The surface this nanobody covered on its target, a peptidase S24/S26A/S26B/S26C domain-containing protein, was made mostly of loops and short helices. One loop presented a proline beside a phenylalanine, another carried a glutamate and a lysine, and a stretch near the C-terminus mixed polar and nonpolar side chains. All structures and outcomes described here were predicted by computation, and none was measured in an experiment.

Target sequence: MDSRILKVKIKGDSMWPTFNDGDVITCEHYDGQSVSVGDLVVFAHPFKSDVTCVKRVKSLTEKGYFVEGDNPDPLASEDSHNFGPVSKDAISAFKKE

Starting nanobody: QVQLVESGGGLVQAGGSLRLSCAVSGRTDGIDLMGWFRQAPGKEREFVATIDVDFDYLLYADSVKGRFTISRDTAKNMVFLQMNSLKIEDTALYYCAVAVLRRRSEGRPKKFDAYWGQGTQVTVSS

A model of the two together, with the target as the first chain:
Amino acid sequence: MDSRILKVKIKGDSMWPTFNDGDVITCEHYDGQSVSVGDLVVFAHPFKSDVTCVKRVKSLTEKGYFVEGDNPDPLASEDSHNFGPVSKDAISAFKKE
Amino acid sequence: QVQLVESGGGLVQAGGSLRLSCAVSGRTDGIDLMGWFRQAPGKEREFVATIDVDFDYLLYADSVKGRFTISRDTAKNMVFLQMNSLKIEDTALYYCAVAVLRRRSEGRPKKFDAYWGQGTQVTVSS
């Protein structure tokens, strides 16, 4: 099945040094595909309206994907350490790595 | 469409305890996460603790681990924060919040609706 290609603009430093603020990355539209550890996911922030996040899948759980930013500074991002695993229903796009 | 009412805040001496309660009402189907956040004067609102509704997955900010416990009563749609060994640095307006995953009217949901209470003040004195 063909996946739709999406361009996603990175805001902020949570994926530094992998991505910088303003970088544009190419992702696939998520429609239930298999996503693996090391892949990127694009999802809605659970508590900040209209904030969209890009993070890396670190592990799989029964709820969904446990995600982290690539930036080693723990203050650089909000991720699954702050809101738990991301439900598959909240994912809009992904990128196989 | 979701209403949250916090209670249990107040003035307490350092080393003391408080228990915050949050009653959640309205359209509560689809709630994915419940949690507590806090905002000290002049600071940004910060994460304190969350609980995943379906899996009871618990998370705590490093600054409160071992001192605070989040819990819920599913039958009554309530969430609690037990705060022990309180420090002056815990002084803040504490908010209850829920995240509701939007219904799939156009296919897969892509957004949360976040609902917040008005907050309850916790003041820790020396």
């Amino acid at each position: 099945m063909d996946s739709r290609i999406l361009k996603v603009k990175i805001k902020g430093d949570s994926m530094w040094p992998t991505f910088n603020d303003g970088d544009v990355i190419t992702c696939e539209h998520y429609d239930g595909q298999s996503v693996s550890v090391g892949d990127l996911v694009v999802f809605a922030h659970p508590f900040k309206s209209d904030v969209t996040c890009v993070k890396r899948v670190k592990s799989l759980t029964e709820k969904g994907y446990f995600v982290e930013g690539d930036n080693p500074d723990p203050l650089a991002s909000e991720d699954s350490h702050n809101f738990g695993p991301v439900s598959k229903d909240a994912i809009s796009a992904f990128k196989k790595e | 469409q979701v209403q949250l009412v916090e209670s249990g805040g107040g003035l307490v001496q350092a080393g003391g305890s408080l228990r915050l309660s949050c009653a959640v009402s309205g359209r509560t189907d689809g709630i994915d996460l419940m949690g507590w956040f806090r905002q000290a004067p002049g600071k940004e609102r910060e994460f304190v603790a969350t609980i995943d509704v379906d899996f009871d997955y618990l998370l705590y900010a490093d600054s409160v681990k071992g001192r605070f416990t989040i819990s819920r009563d599913t039958a009554k749609n309530m969430v609690f924060l037990q705060m022990n060994s309180l420090k002056i640095e815990d002084t803040a307006l504490y908010y209850c919040a829920v995240a509701v995953l939007r219904r799939r009217s156009e296919g897969r949901p892509k957004k949360f609706d976040a609902y917040w209470g008005q907050g309850t003040q916790v003041t820790v004195s020396s």

Residues are numbered sequentially along each chain, without an antibody numbering scheme. Each step made substitutions in the parent, meaning the best design up to that point.

The model suggested that the first substitution, L33M, left affinity far lower than before. In CDR1, Leu33 had rested against the target's Pro46, Phe47 and Phe83. The methionine variant could not be placed reliably, so one can only infer that a longer, more flexible chain suited this hydrophobic patch poorly.

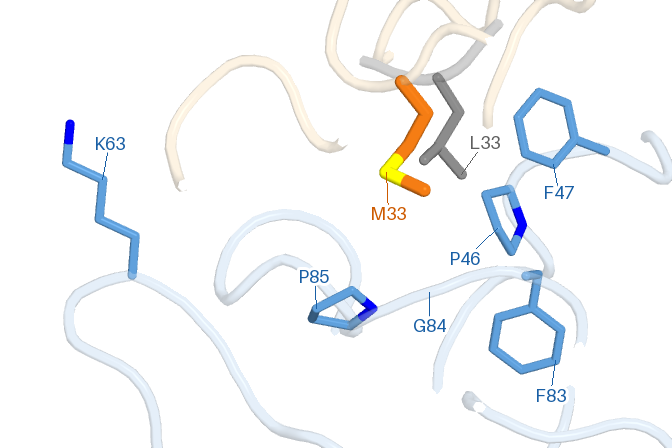
L33M near target Pro46, Phe47 and Phe83, with the old side chain in gray, the new one in orange and target residues in blue. Each close-up shows one of several predicted models, with close polar atoms joined by dashes; only those that persist from model to model count as bonds in the text.

What R104G did to predicted binding was essentially nothing, and the parent was kept. Neither arginine nor glycine at this CDR3 position made lasting contact with the target, which probably explained the tolerance.

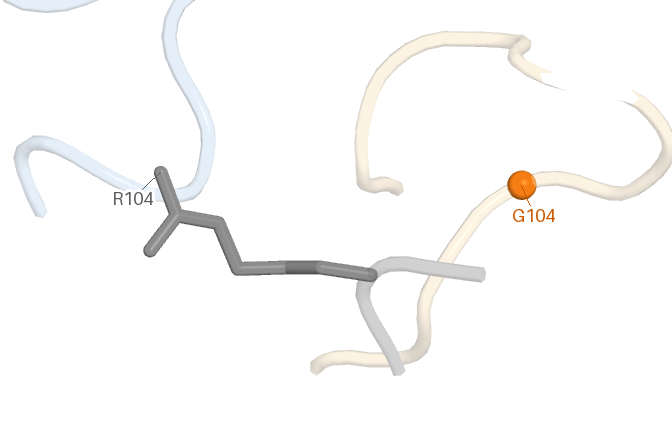
R104G, with the old binder laid onto the new pose and no target residue close enough to draw.

The predicted interface of L59F+A114Y was far worse than the parent's. Leu59 in CDR2 had touched target Asn82 and Phe83, while Ala114 in CDR3 lay against target Phe47. No dependable pose emerged with the two rings. Crowding was a plausible cause, but either substitution could have been responsible.

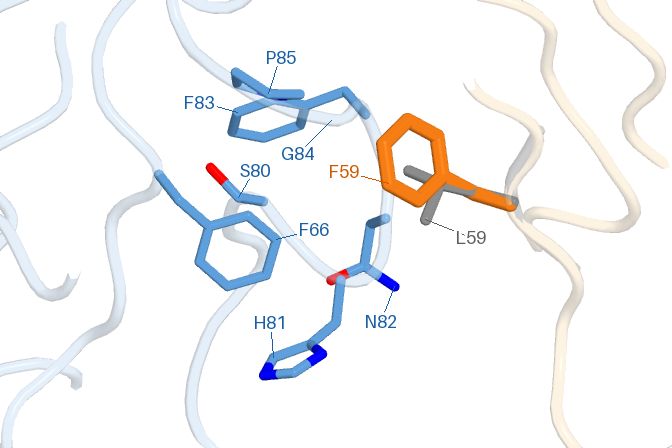
L59F laid onto the earlier design's pose, near target His81, Asn82 and Phe83.

L33I left modelled affinity far higher and became the parent. Isoleucine met the same target residues as leucine, Pro46, Phe47 and Phe83, and the binder's framework Trp116 now reached target Phe47 too. Branching closer to the backbone may have fitted the patch more snugly. Since leucine, methionine and isoleucine are all hydrophobic and similar in size, shape seemed to be what separated them.

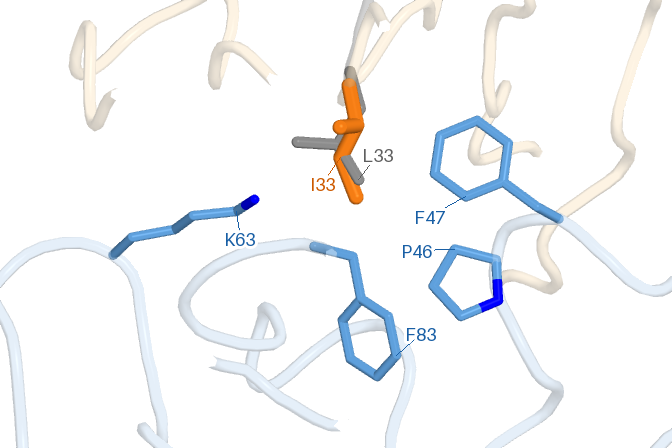
L33I beside target Pro46, Phe47, Lys63 and Phe83.

The effect of D32S was to reduce predicted binding sharply. Asp32 in CDR1 had formed a salt bridge with target Lys63, whereas serine found no steady partner. The binder's Asp52 also lost its packing and salt bridge with that lysine, suggesting that the two aspartates held it jointly. New contacts from binder Phe55 to target Gly64 and Pro85 apparently did not compensate.

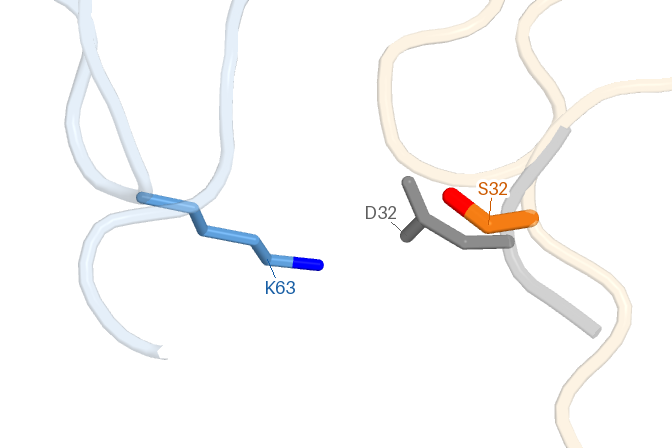
D32S beside target Lys63.

For Y57V, the computed interface was far worse than the parent's. Tyr57 in CDR2 had lain against target Pro85, a common pairing of an aromatic face with a proline ring, and valine seemed too short to maintain it. Farther away, binder Lys111 and Phe112 lost touch with target Ala44 and His45, respectively.

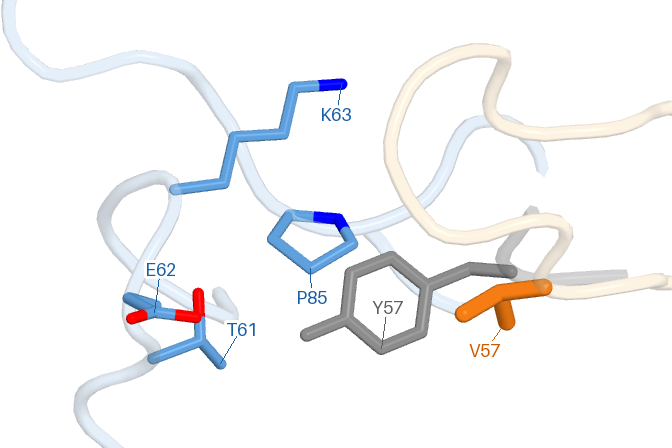
Y57V near target Glu62, Lys63 and Pro85.

The model suggested that F112Y raised affinity, and the substitution was carried forward. Phe112 in CDR3 had contacted target His45, Pro46 and Ala90. Tyrosine kept the latter two and added a hydrogen bond to the backbone of target Ser87, while binder Asp113 and the backbone of Ala114 gained hydrogen bonds to target Ser49. The added hydroxyl probably anchored this part of CDR3 while preserving most of the ring's packing.

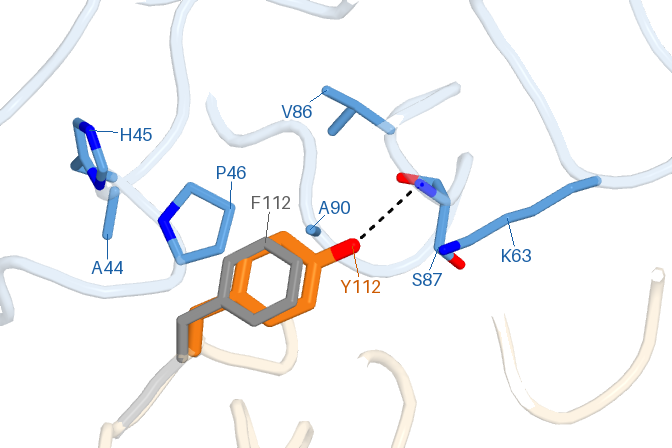
F112Y among target His45, Pro46, Ser87 and Ala90.

Tried again on this new parent, D32S reduced predicted binding. Serine once more made no lasting contact, and the salt bridges from both binder aspartates to target Lys63 disappeared. Binder Tyr112 gained a contact with target Val86, but even with the altered CDR3 the charge at position 32 appeared to matter.

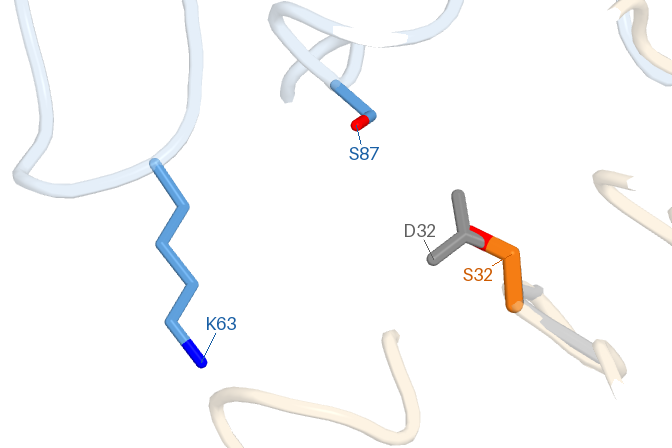
D32S near target Lys63 and Ser87.

V98Y gave a worse predicted interface than the parent. Both valine and tyrosine at this CDR3 position only grazed target Phe47, so the local contacts did not explain the result. The shifts came in CDR2, where, among other changes, Phe55 left target Glu62 and Lys63 and Asp54 gained a salt bridge to that lysine.

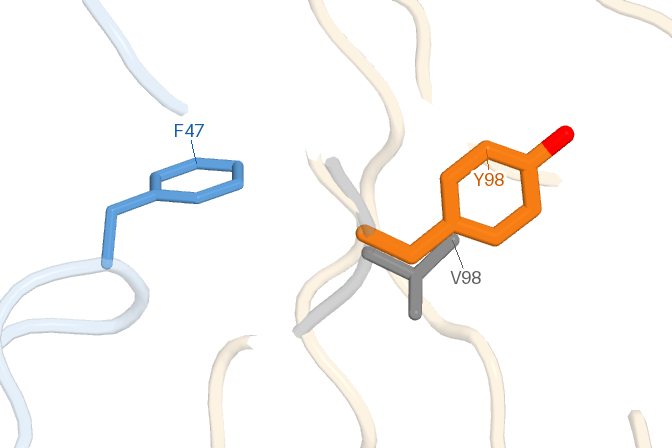
V98Y near target Phe47.

F55Y left expected affinity about where it was, and the parent stayed. Either ring at this CDR2 position leaned on target Glu62 and Lys63, although binder Leu59 lost its contact with target Asn82 in the variant. Unlike the hydroxyl added at position 112, this one found no hydrogen bond partner on the target, which may be why it brought no benefit.

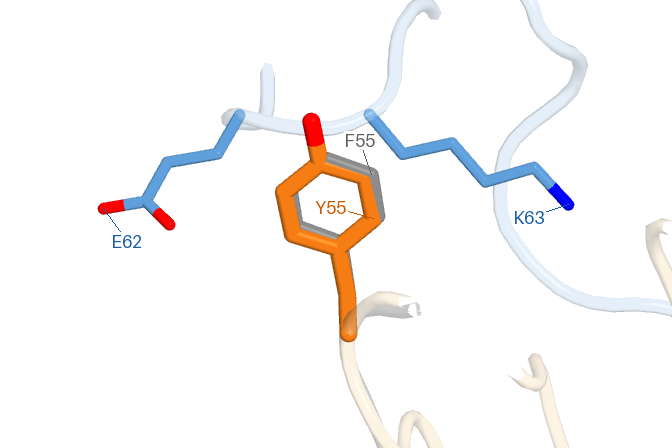
F55Y beside target Glu62 and Lys63.

What D52L did to modelled binding was to weaken it greatly. Asp52 in CDR2 had both packed against target Lys63 and paired with its charge. Leucine still touched the lysine and also reached target Gly84, but could form no salt bridge, and binder Tyr112 lost its hydrogen bond to target Ser87. Nonpolar contact seemed a poor replacement for charge here.

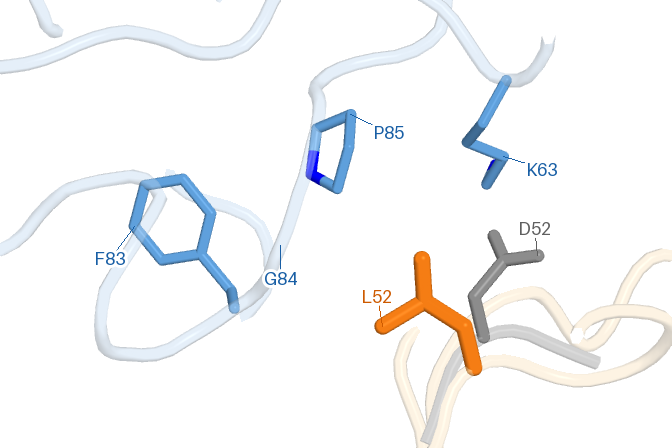
D52L near target Lys63, Gly84 and Pro85.

The computed interface for A97D was far worse than the parent's. Ala97, at the base of CDR3, had sat against target Phe47, and the aspartate variant yielded no trustworthy pose. A carboxylate is costly to remove from water, and burying one against a phenyl ring probably offered little in return.

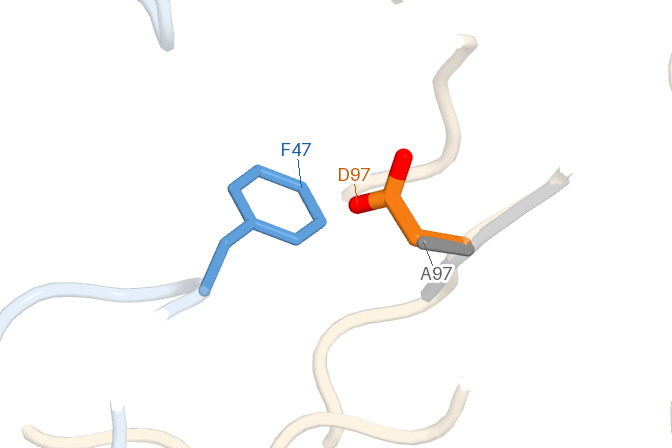
A97D laid onto the earlier design's pose, beside target Phe47.

According to the model, Y112S left affinity far lower. The binder's tyrosine had covered target Pro46 and Ala90 while bonding to the Ser87 backbone, and with serine the complex could not be modelled with confidence. Serine retained a hydroxyl, but presumably lacked both the reach and the packing surface of the ring.

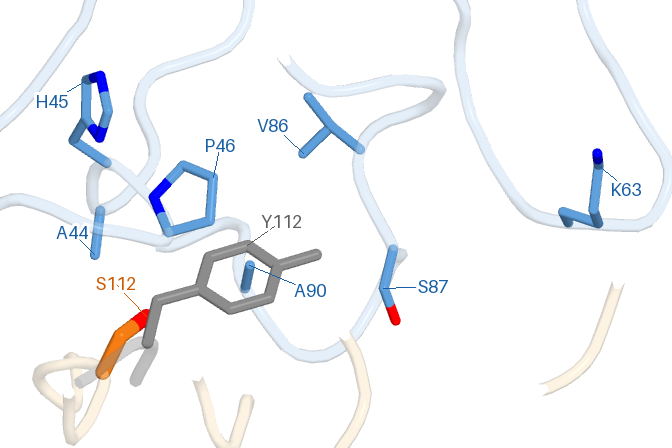
Y112S near target Pro46, Ser87 and Ala90.

L59V+E106P improved predicted binding, and both substitutions passed into the parent. In CDR2, Val59 kept leucine's contacts with target His81 and Asn82 but gave up Gly84. Position 106 in CDR3 had no stable target contact as either glutamate or proline. Elsewhere, binder Tyr112 gained target Ala44, and binder Thr50 lost a hydrogen bond to the backbone of target Asn82. Valine may have fitted more easily, or proline may have stiffened the loop, but the step could not separate the two.

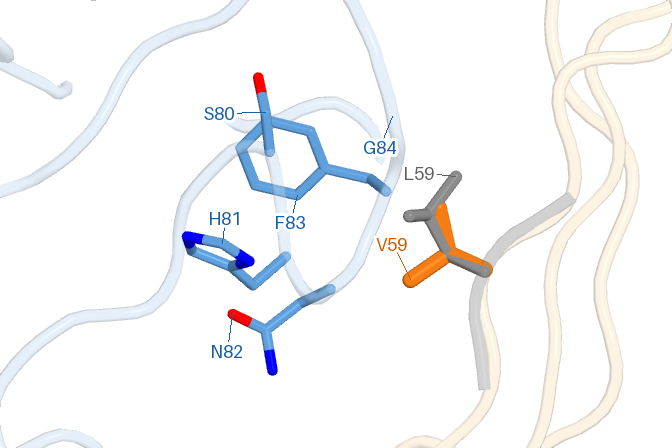
L59V beside target His81, Asn82 and Gly84.

With D32E+D52N, the predicted interface was worse than the parent's. Both salt bridges to target Lys63 vanished: binder Glu32 made no steady contact, and Asn52 instead hydrogen bonded to the backbone of target Pro85. One substitution kept charge but added length, and the other kept size but removed charge. Both features might matter, though their separate effects were unknown.

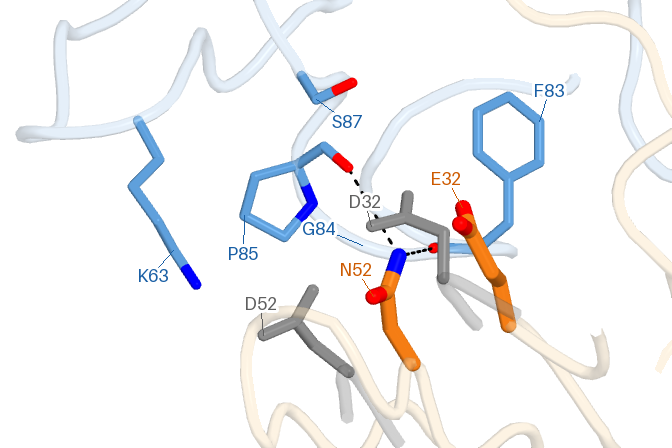
D32E+D52N near target Lys63, Pro85 and Ser87.

The model suggested that K110N lowered affinity. Lys110 in CDR3 had lain along target Asp89 and formed a salt bridge with it, whereas the shorter, neutral asparagine only brushed Asp89 and Ala90. Binder Leu101 also slipped off Asp89, and binder Asp113 lost its bond to target Ser49, so the charge pair may have steadied the surrounding loop.

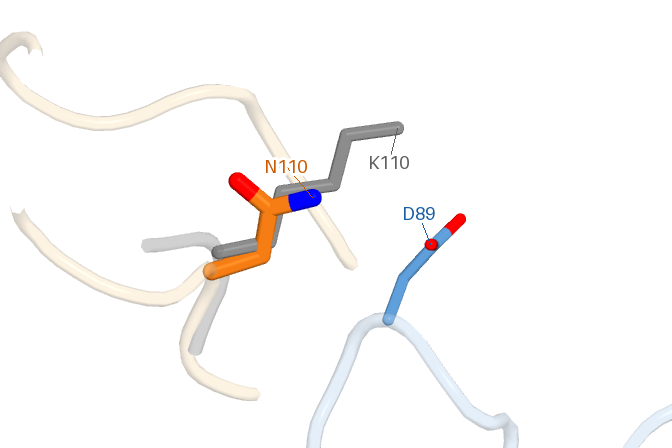
K110N beside target Asp89.

The V59T+Y112W variant greatly reduced computed binding. Binder Thr59 kept valine's contacts and added a hydrogen bond to the backbone of target Asn82. Binder Trp112 still met target Ala44, Pro46 and Ala90, but lost Val86 and the bond to Ser87. The salt bridge from binder Asp32 to target Lys63 also broke. The larger ring may have shifted the interface, although a cost from threonine could not be excluded.

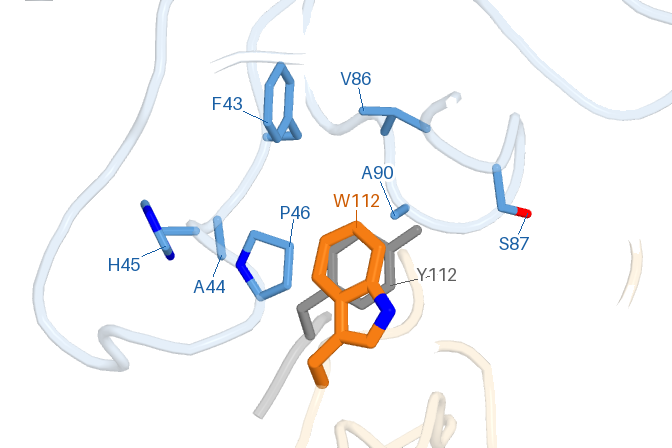
Y112W among target Ala44, Pro46, Val86, Ser87 and Ala90.

For I33T+D113G, the modelled interface was worse than the parent's. Binder Thr33 kept target Phe47 and hydrogen bonded to Lys63, but surrendered isoleucine's contacts with Pro46 and Phe83. In CDR3, Gly113 only skimmed target Pro46 and Ser49, without aspartate's hydrogen bond to the serine. The thinner hydrophobic packing, the missing bond or both could have accounted for the decline.

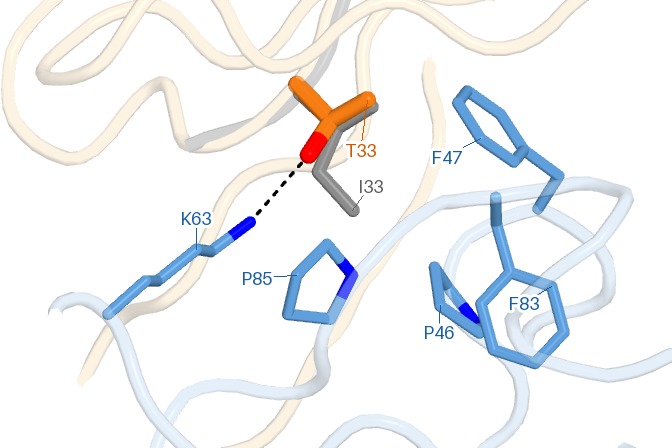
I33T near target Pro46, Phe47, Lys63 and Phe83.

The best design overall carried L33I+L59V+E106P+F112Y. Its interface was modelled with confidence, and it was predicted to bind far better than the starting nanobody.

Final sequence: QVQLVESGGGLVQAGGSLRLSCAVSGRTDGIDIMGWFRQAPGKEREFVATIDVDFDYLVYADSVKGRFTISRDTAKNMVFLQMNSLKIEDTALYYCAVAVLRRRSPGRPKKYDAYWGQGTQVTVSS

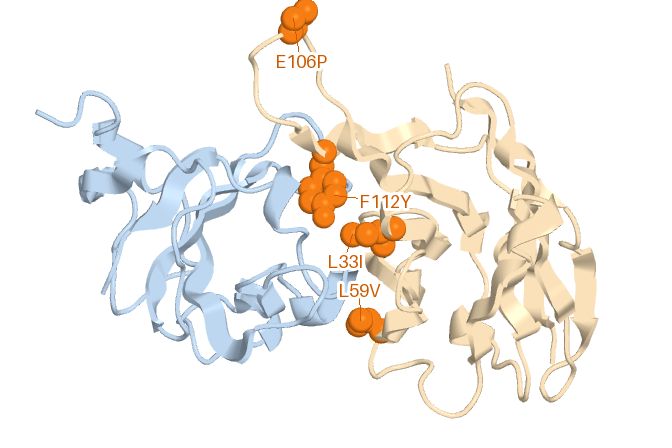
The whole final complex, with the target in pale blue, the binder in pale orange and the side chains that differ from the start as orange spheres.

Taken together, the predictions favored a close hydrophobic fit around target Pro46, Phe47 and Phe83. Isoleucine was the best residue tried at binder position 33, with the binder's small Ala97, Ala99 and Ala114 and aromatic Phe37 and Trp116 also surrounding target Phe47. At binder position 112 they favored tyrosine, which combined ring packing with a bond to the backbone of target Ser87, and at 57 they preferred tyrosine to valine against target Pro85. Binder Val59 and Pro106 were supported only as a pair.

Around that core, the predictions favored complementary charges: binder Asp32 and Asp52 for target Lys63, and binder Lys110 for target Asp89. The changes to avoid in the binder were removing those charges, placing an aspartate at 97, using methionine at 33, and stripping the ring from 57 or 112. Variants with bulkier rings at 59 and 114, or at 112, also fared badly in the predictions, though each carried two substitutions.